User: The target is an ABM domain-containing protein from Alphaproteobacteria.

Target sequence: MVVREWQGRAEYDRRAVYPAHFHERVLPELRGTPGFLGAELLIADHGGEIEFKVMTRWESMDAIRSFAGDNLTKAVVEPGAIAALIDFDDQVTHYTLLESFWTMACN

Starting nanobody, numbered sequentially along the chain: DVQLVESGGGLVQPGGSLRLSCAASESISSINLLAWYRQGPGEQRELVAVIQDGRPPSYADSVKGRFTISRDNAKNMVYLLMSNLRPEDTAVYYCNRNKRSPWGQGTQVTVSS

Here is the predicted structure of the unmutated complex.
């Protein structure tokens, strides 16, 4: 299992824009991609500047290639993300998942 | 930071064509994403066109089919070919890699009869 990590930054007053784009455009495309296993969208407030982190989980690097193309380390950034963010990563980081532990899912 | 300088603007008649250029101060071959924005009178700056490595270019609905973004990494240039221009395309045009990077002075495009 491979984890693909990407980050972007937004102004505080626009902090709802990227999550809306993620839910409406990004996540549906990911869910339709073979080998996609799941995603997490994280938010942090750094003194009024908002950081978003997107963590996607994949069966393999081959599955990521079908989504991202042959240049795996380059980010795939939708126009909605460009419009929502003040900047974002050009490159992504890939991790091999060594261990995963979950106690329980809660609402 | 890469400095980007826009040029090629001018006065054109409706239906006319114009090619904008964006010259980079350093190599752009390692830059994944470059974009054109525009700002009309009294309006906010809006995304017009995007070019990314390994993907087809993207365009705002208002310019789709009329504008073409391209890049020449060997010359450190980004281009915007505008055709079938309309009065509503009147704006200052900017190229940039994101909203945080320093904005250039832009290049004025005026579409008027």

Reply: All structures and binding outcomes here are computed predictions, and none has been measured experimentally.

User: Is the nanobody's D53Y/R55Q variant predicted to bind more tightly than the starting design?

Reply: Yes, more tightly, so it becomes the working design. In CDR2, D53 forms a salt bridge with the target's K74, which Y53 only grazes. Q55 keeps R55's packing against target V76 but gives up its salt bridge with E78. These contacts do not explain the gain, and neither substitution can be credited alone.

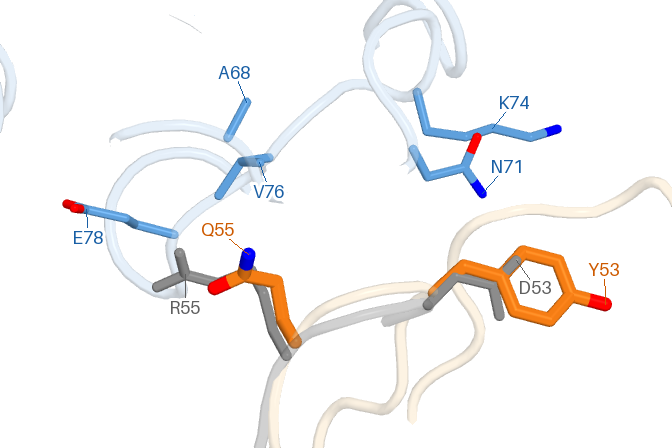
D53Y/R55Q near target K74, V76 and E78, with old side chains gray, new ones orange and target residues blue. These views use one predicted model apiece and draw its polar contacts as dashes; a bond that most other predictions lack is treated as absent in the text.

User: True or false: R97W and the working design are predicted to bind about equally.

Reply: False; the variant is predicted to bind far worse. R97, in CDR3, forms a salt bridge with the target's D90, and with tryptophan there no reliable complex emerges. Removing that positive charge without replacing it is a plausible cause.

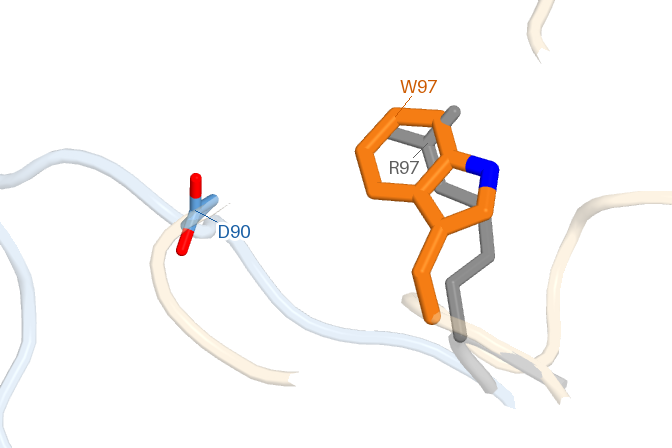
R97W with target D90.

User: What is the expected effect of Q52F/Y53H on binding?

Reply: It is expected to diminish binding greatly. In CDR2, Q52 hydrogen-bonds to the backbone of target V77, while Y53 only brushes K74. The variant cannot be placed confidently on the target. Phenylalanine's side chain cannot make that hydrogen bond, though histidine may share the blame.

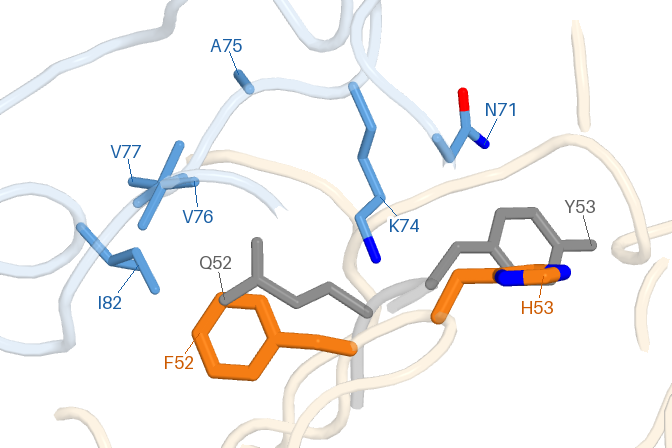
Q52F/Y53H with target K74, V76 and V77.

User: Should I expect N32P to leave binding intact, or change it?

Reply: Expect a change for the worse. N32, in CDR1, packs against the target's K74 and D90 and hydrogen-bonds to the backbone of A75. Proline keeps only the D90 packing. Its compact, rigid ring probably cannot cover the K74 and A75 side of this site.

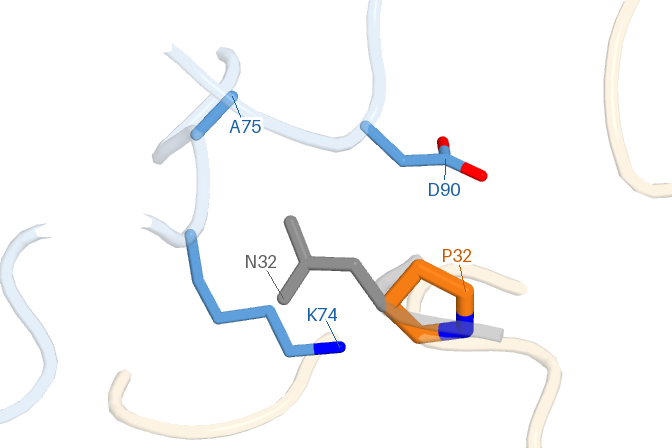
N32P with target K74, A75 and D90.

User: Is S58Y predicted to bind more tightly than the working design?

Reply: Yes, more tightly, and it is carried forward. The small S58 in CDR2 hardly reaches the target's P79, whereas tyrosine packs against it. Aromatic rings sit well against proline, so the gain probably comes from covering this helical residue.

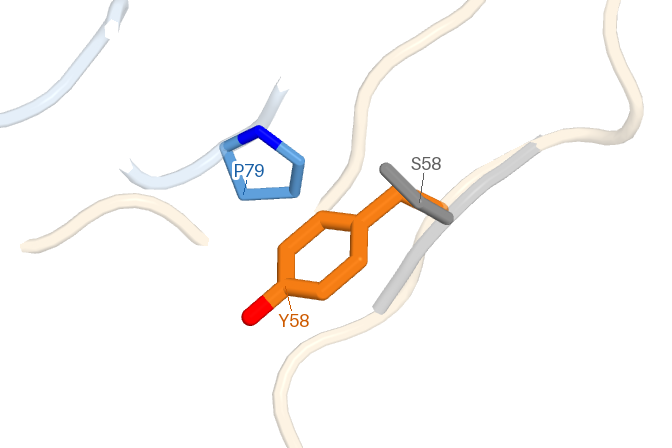
S58Y with target P79.

User: My claim for this round is that R100Y and the working design bind about equally in the model. True or false?

Reply: False; modelled binding is far worse. R100, in CDR3, forms salt bridges with the target's E49 and D87, packs against I86 and D87, and shares a backbone hydrogen bond with I86. Tyrosine yields no trustworthy pose. The acidic pair seems to need a positive partner, even with the target's R9 nearby.

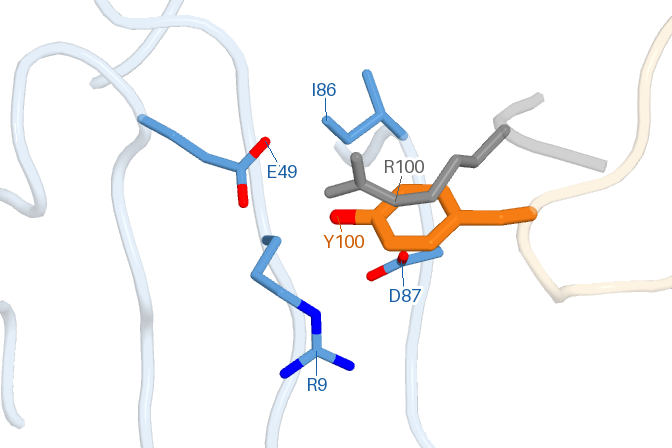
R100Y, laid onto the earlier design's pose, with target R9, E49, I86 and D87.

User: What effect is R100S expected to have on binding?

Reply: It is expected to weaken binding sharply. Serine keeps the backbone bond to target I86 and both touches and hydrogen-bonds to D87, to which the binder's N98 also gains a hydrogen bond. But the salt bridges and the I86 packing disappear, and neutral hydrogen bonds appear to be a poor replacement.

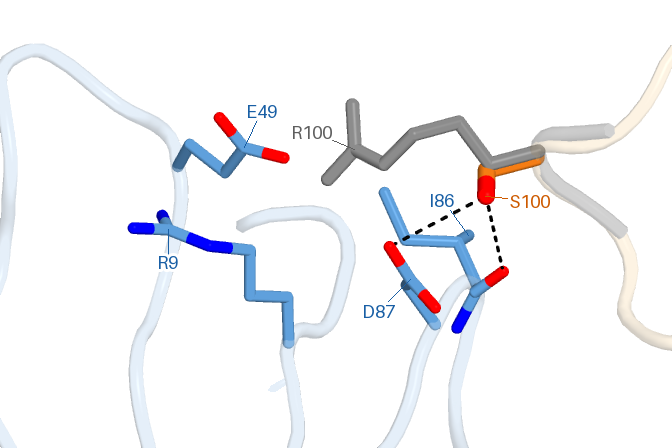
R100S with target R9, E49, I86 and D87.

User: Should I expect N32R/Y58W to preserve binding or alter it?

Reply: Expect it to alter binding for the worse. R32 still packs against the target's K74 but loses asparagine's links to A75 and D90, and the binder's R97 loses its salt bridge with D90. W58 packs against P79 as tyrosine does. The lost contacts point toward position 32, although this round does not separate the substitutions.

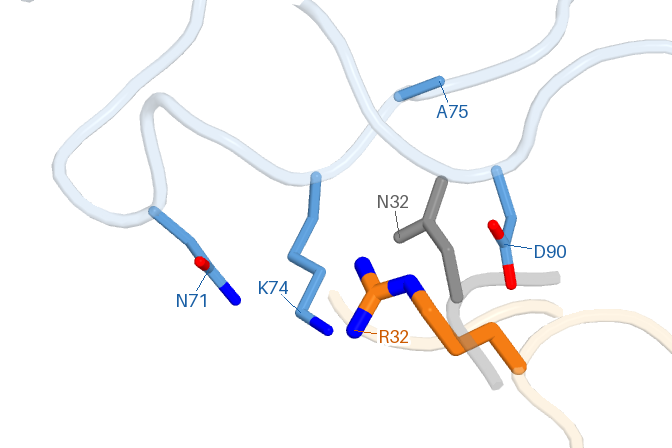
N32R with target K74, A75 and D90.

User: Does Q52L bind more tightly than the working design in the prediction?

Reply: No, far less tightly. Leucine is close to glutamine in size but lacks the amide that hydrogen-bonds to the backbone of target V77, and no dependable pose is found. Together with Q52F/Y53H, this suggests that position 52 needs a polar tip.

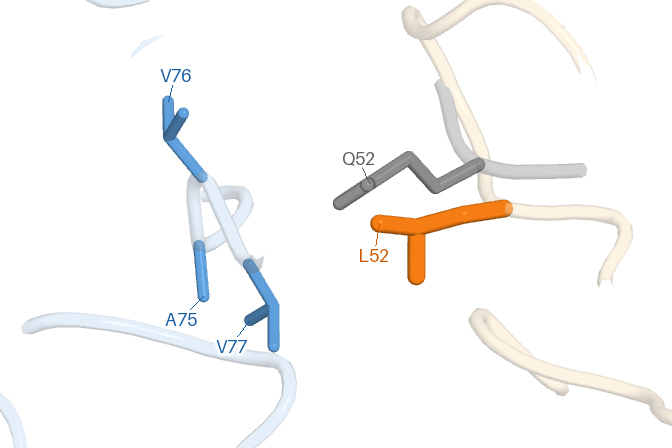
Q52L with target A75, V76 and V77.

User: R100T and the working design have about the same predicted binding. True or false?

Reply: False; the variant's is far worse. Threonine retains the backbone bond and packing with target I86. The binder's N98 gains a hydrogen bond to D87, and its K99 gains one to the backbone of I82 and moves clear of the like-charged R14. None of this appears to offset losing the salt bridges to E49 and D87.

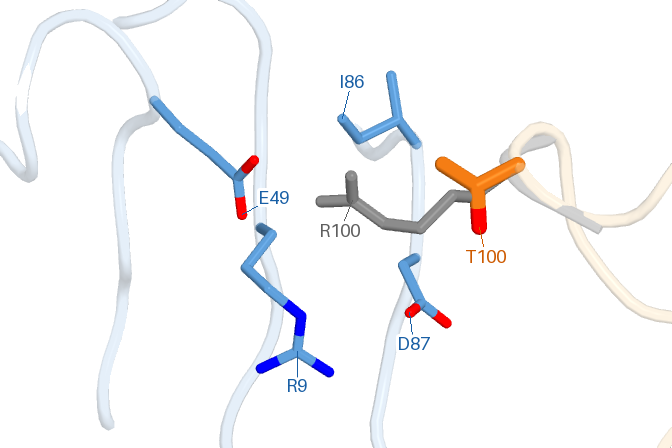
R100T with target R9, E49, I86 and D87.

User: What is the expected effect of L33V?

Reply: It is expected to have essentially no effect on binding, and the working design keeps leucine. Both side chains at this CDR1 position pack against the target's V77, I82 and F88. This hydrophobic patch seems content with the smaller aliphatic group.

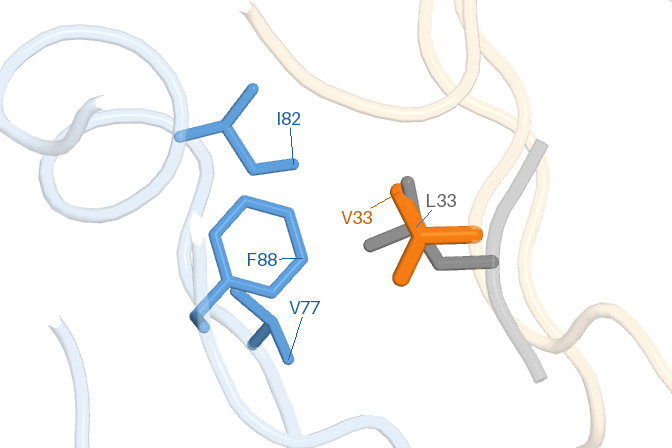
L33V with target V77, I82 and F88.

User: Should I expect R100E to leave binding intact, or change it?

Reply: Expect a large change for the worse. Glutamate puts a negative charge where arginine pairs with the target's E49 and D87, and the variant has no convincing placement. Repulsion from those acids likely outweighs any attraction to the target's R9.

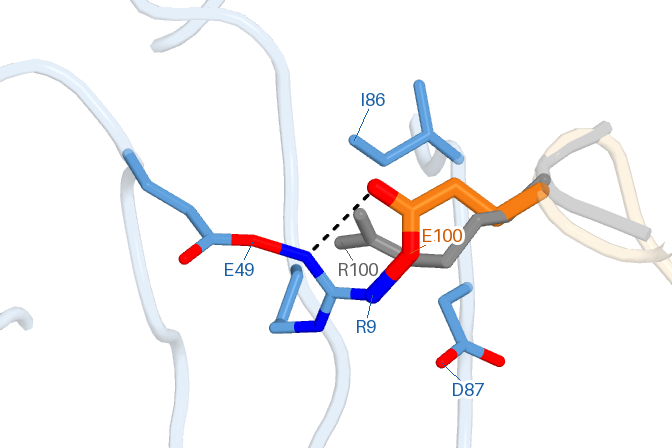
R100E with target R9, E49, I86 and D87.

User: Is Y58P/K99P predicted to bind more tightly than the working design?

Reply: No, less tightly. P58 still touches the target's P79, and P99 in CDR3 still touches I86, but K99's hydrogen bonds to the backbones of A83 and I86 are gone. The binder's R97 also loses its D90 salt bridge, while N98 gains a hydrogen bond to D87. Proline has no backbone NH to donate, which may matter beside this target strand, but losing the aromatic ring at 58 could also contribute.

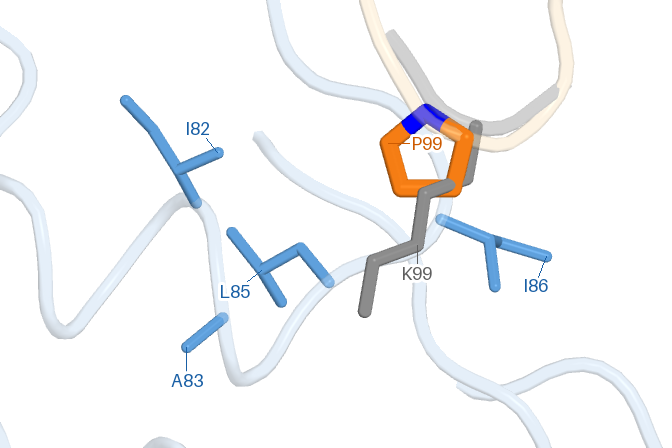
K99P with target A83 and I86.

User: True or false: S30K/R97N should bind about as well as the working design.

Reply: False; it is predicted to bind far worse. The backbone of S30, in CDR1, hydrogen-bonds to the target's K74, and R97 pairs with D90. The variant gives no reliable pose. Losing the charge at 97 echoes R97W, though a new lysine near K74 may also be unfavorable.

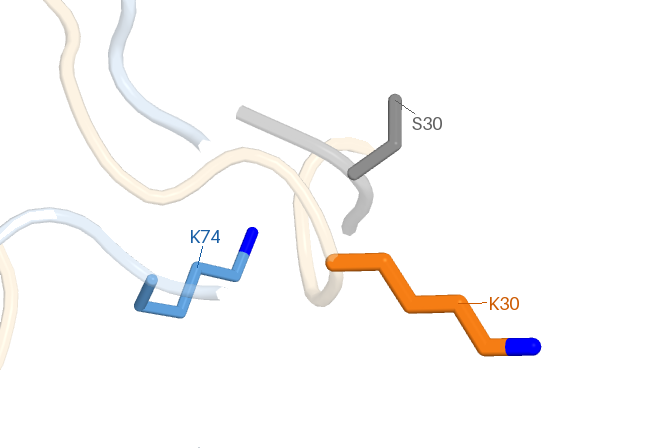
S30K with target K74.

User: In brief, what is I31N expected to do to binding?

Reply: It is expected to diminish binding greatly. I31, in CDR1, only skims the target's D90. Asparagine instead hydrogen-bonds to N71, packs against K74 and bonds to it through the backbone, while the binder's Y53 gains packing against N71. However, the neighboring N32 loses its packing with K74 and D90 and its bond to A75. The loop seems to shift, trading away more useful contacts than it gains.

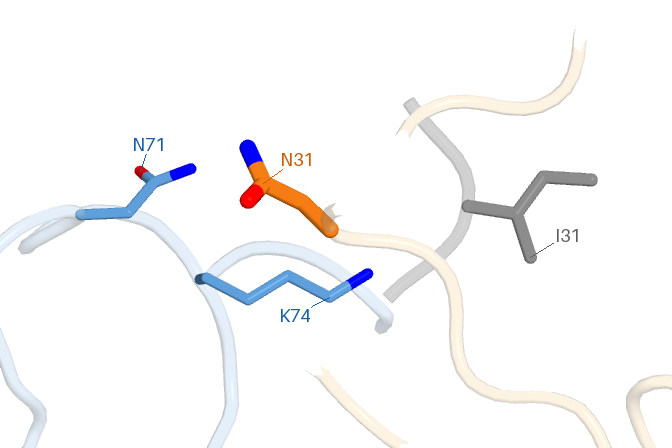
I31N with target N71 and K74, the old binder laid onto the new pose.

User: Should I expect N32L to leave binding as it is, or change it?

Reply: Expect a change for the better, and it joins the working design. Leucine gives up asparagine's hydrogen bonds to the target's A75 and D90 but packs against K74, A75 and D90 together, and the binder's Y53 gains packing against N71. Filling this site seems to matter more than hydrogen bonding, since proline and arginine each cover only part of it.

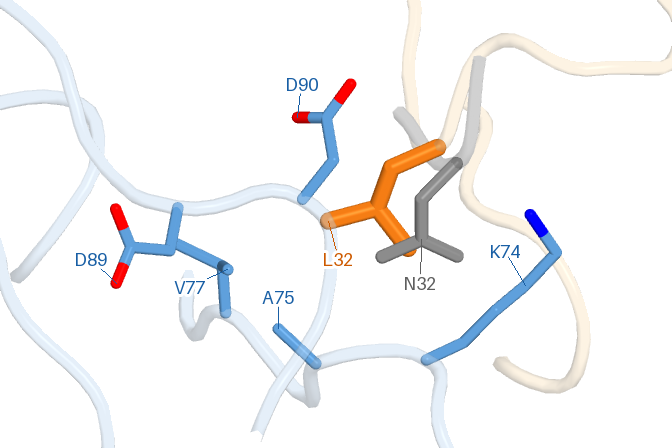
N32L with target K74, A75 and D90.

User: Is R97H/N98R predicted to bind more tightly than the working design?

Reply: No, about as tightly, so it is not carried forward. H97 loses the salt bridge with the target's D90 and only grazes F88. R98, also in CDR3, keeps asparagine's packing against D87 and F88, adds salt bridges with D87 and D90, and hydrogen-bonds to the F88 backbone. The new arginine appears to take over the old one's role, a replacement that R97W and S30K/R97N lack.

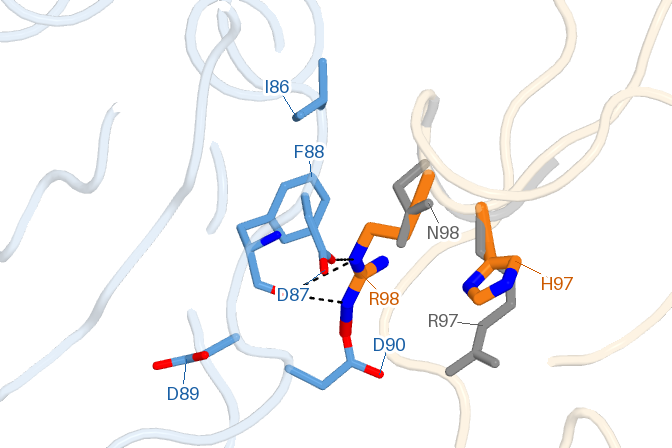
R97H/N98R with target D87, F88 and D90.

User: Which design is best overall?

Reply: It is the one carrying N32L/D53Y/R55Q/S58Y. It is predicted to bind far better than the starting nanobody, with moderate confidence in the modelled interface.

Final sequence: DVQLVESGGGLVQPGGSLRLSCAASESISSILLLAWYRQGPGEQRELVAVIQYGQPPYYADSVKGRFTISRDNAKNMVYLLMSNLRPEDTAVYYCNRNKRSPWGQGTQVTVSS

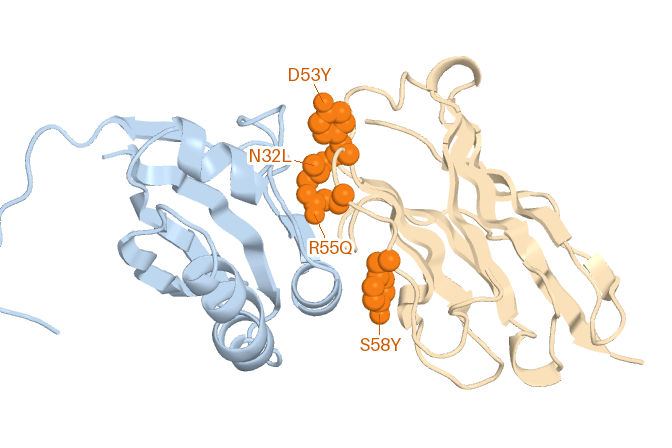
The whole final complex, with the target pale blue, the binder pale orange and side chains that differ from the start as orange spheres.

User: What does this target want from a binder?

Reply: The predictions favor positive charge in CDR3 facing the target's acidic residues: arginine at 100 for E49 and D87, and an arginine for D90, either at 97 or apparently at 98. Binder positions 99 and 100 also pair their backbones with the target strand at I86. In CDR2, glutamine is favored at 52 to hydrogen-bond with the V77 backbone.

Around these polar anchors, the predictions favor close packing: leucine at 32 against K74, A75 and D90, leucine or valine at 33 against V77, I82 and F88, and tyrosine at 58 against P79. The binder's L47 and V50 also cover I82, though neither is varied here. Y53 and Q55 are favored as a pair, so not every salt bridge needs keeping.

The predictions argue against neutral or acidic side chains at 100, leaving D90 without a positive partner, hydrophobic replacements at 52, asparagine at 31 and proline at 32. Arginine at 32 and proline at 99 also look risky, although each appears only alongside another substitution.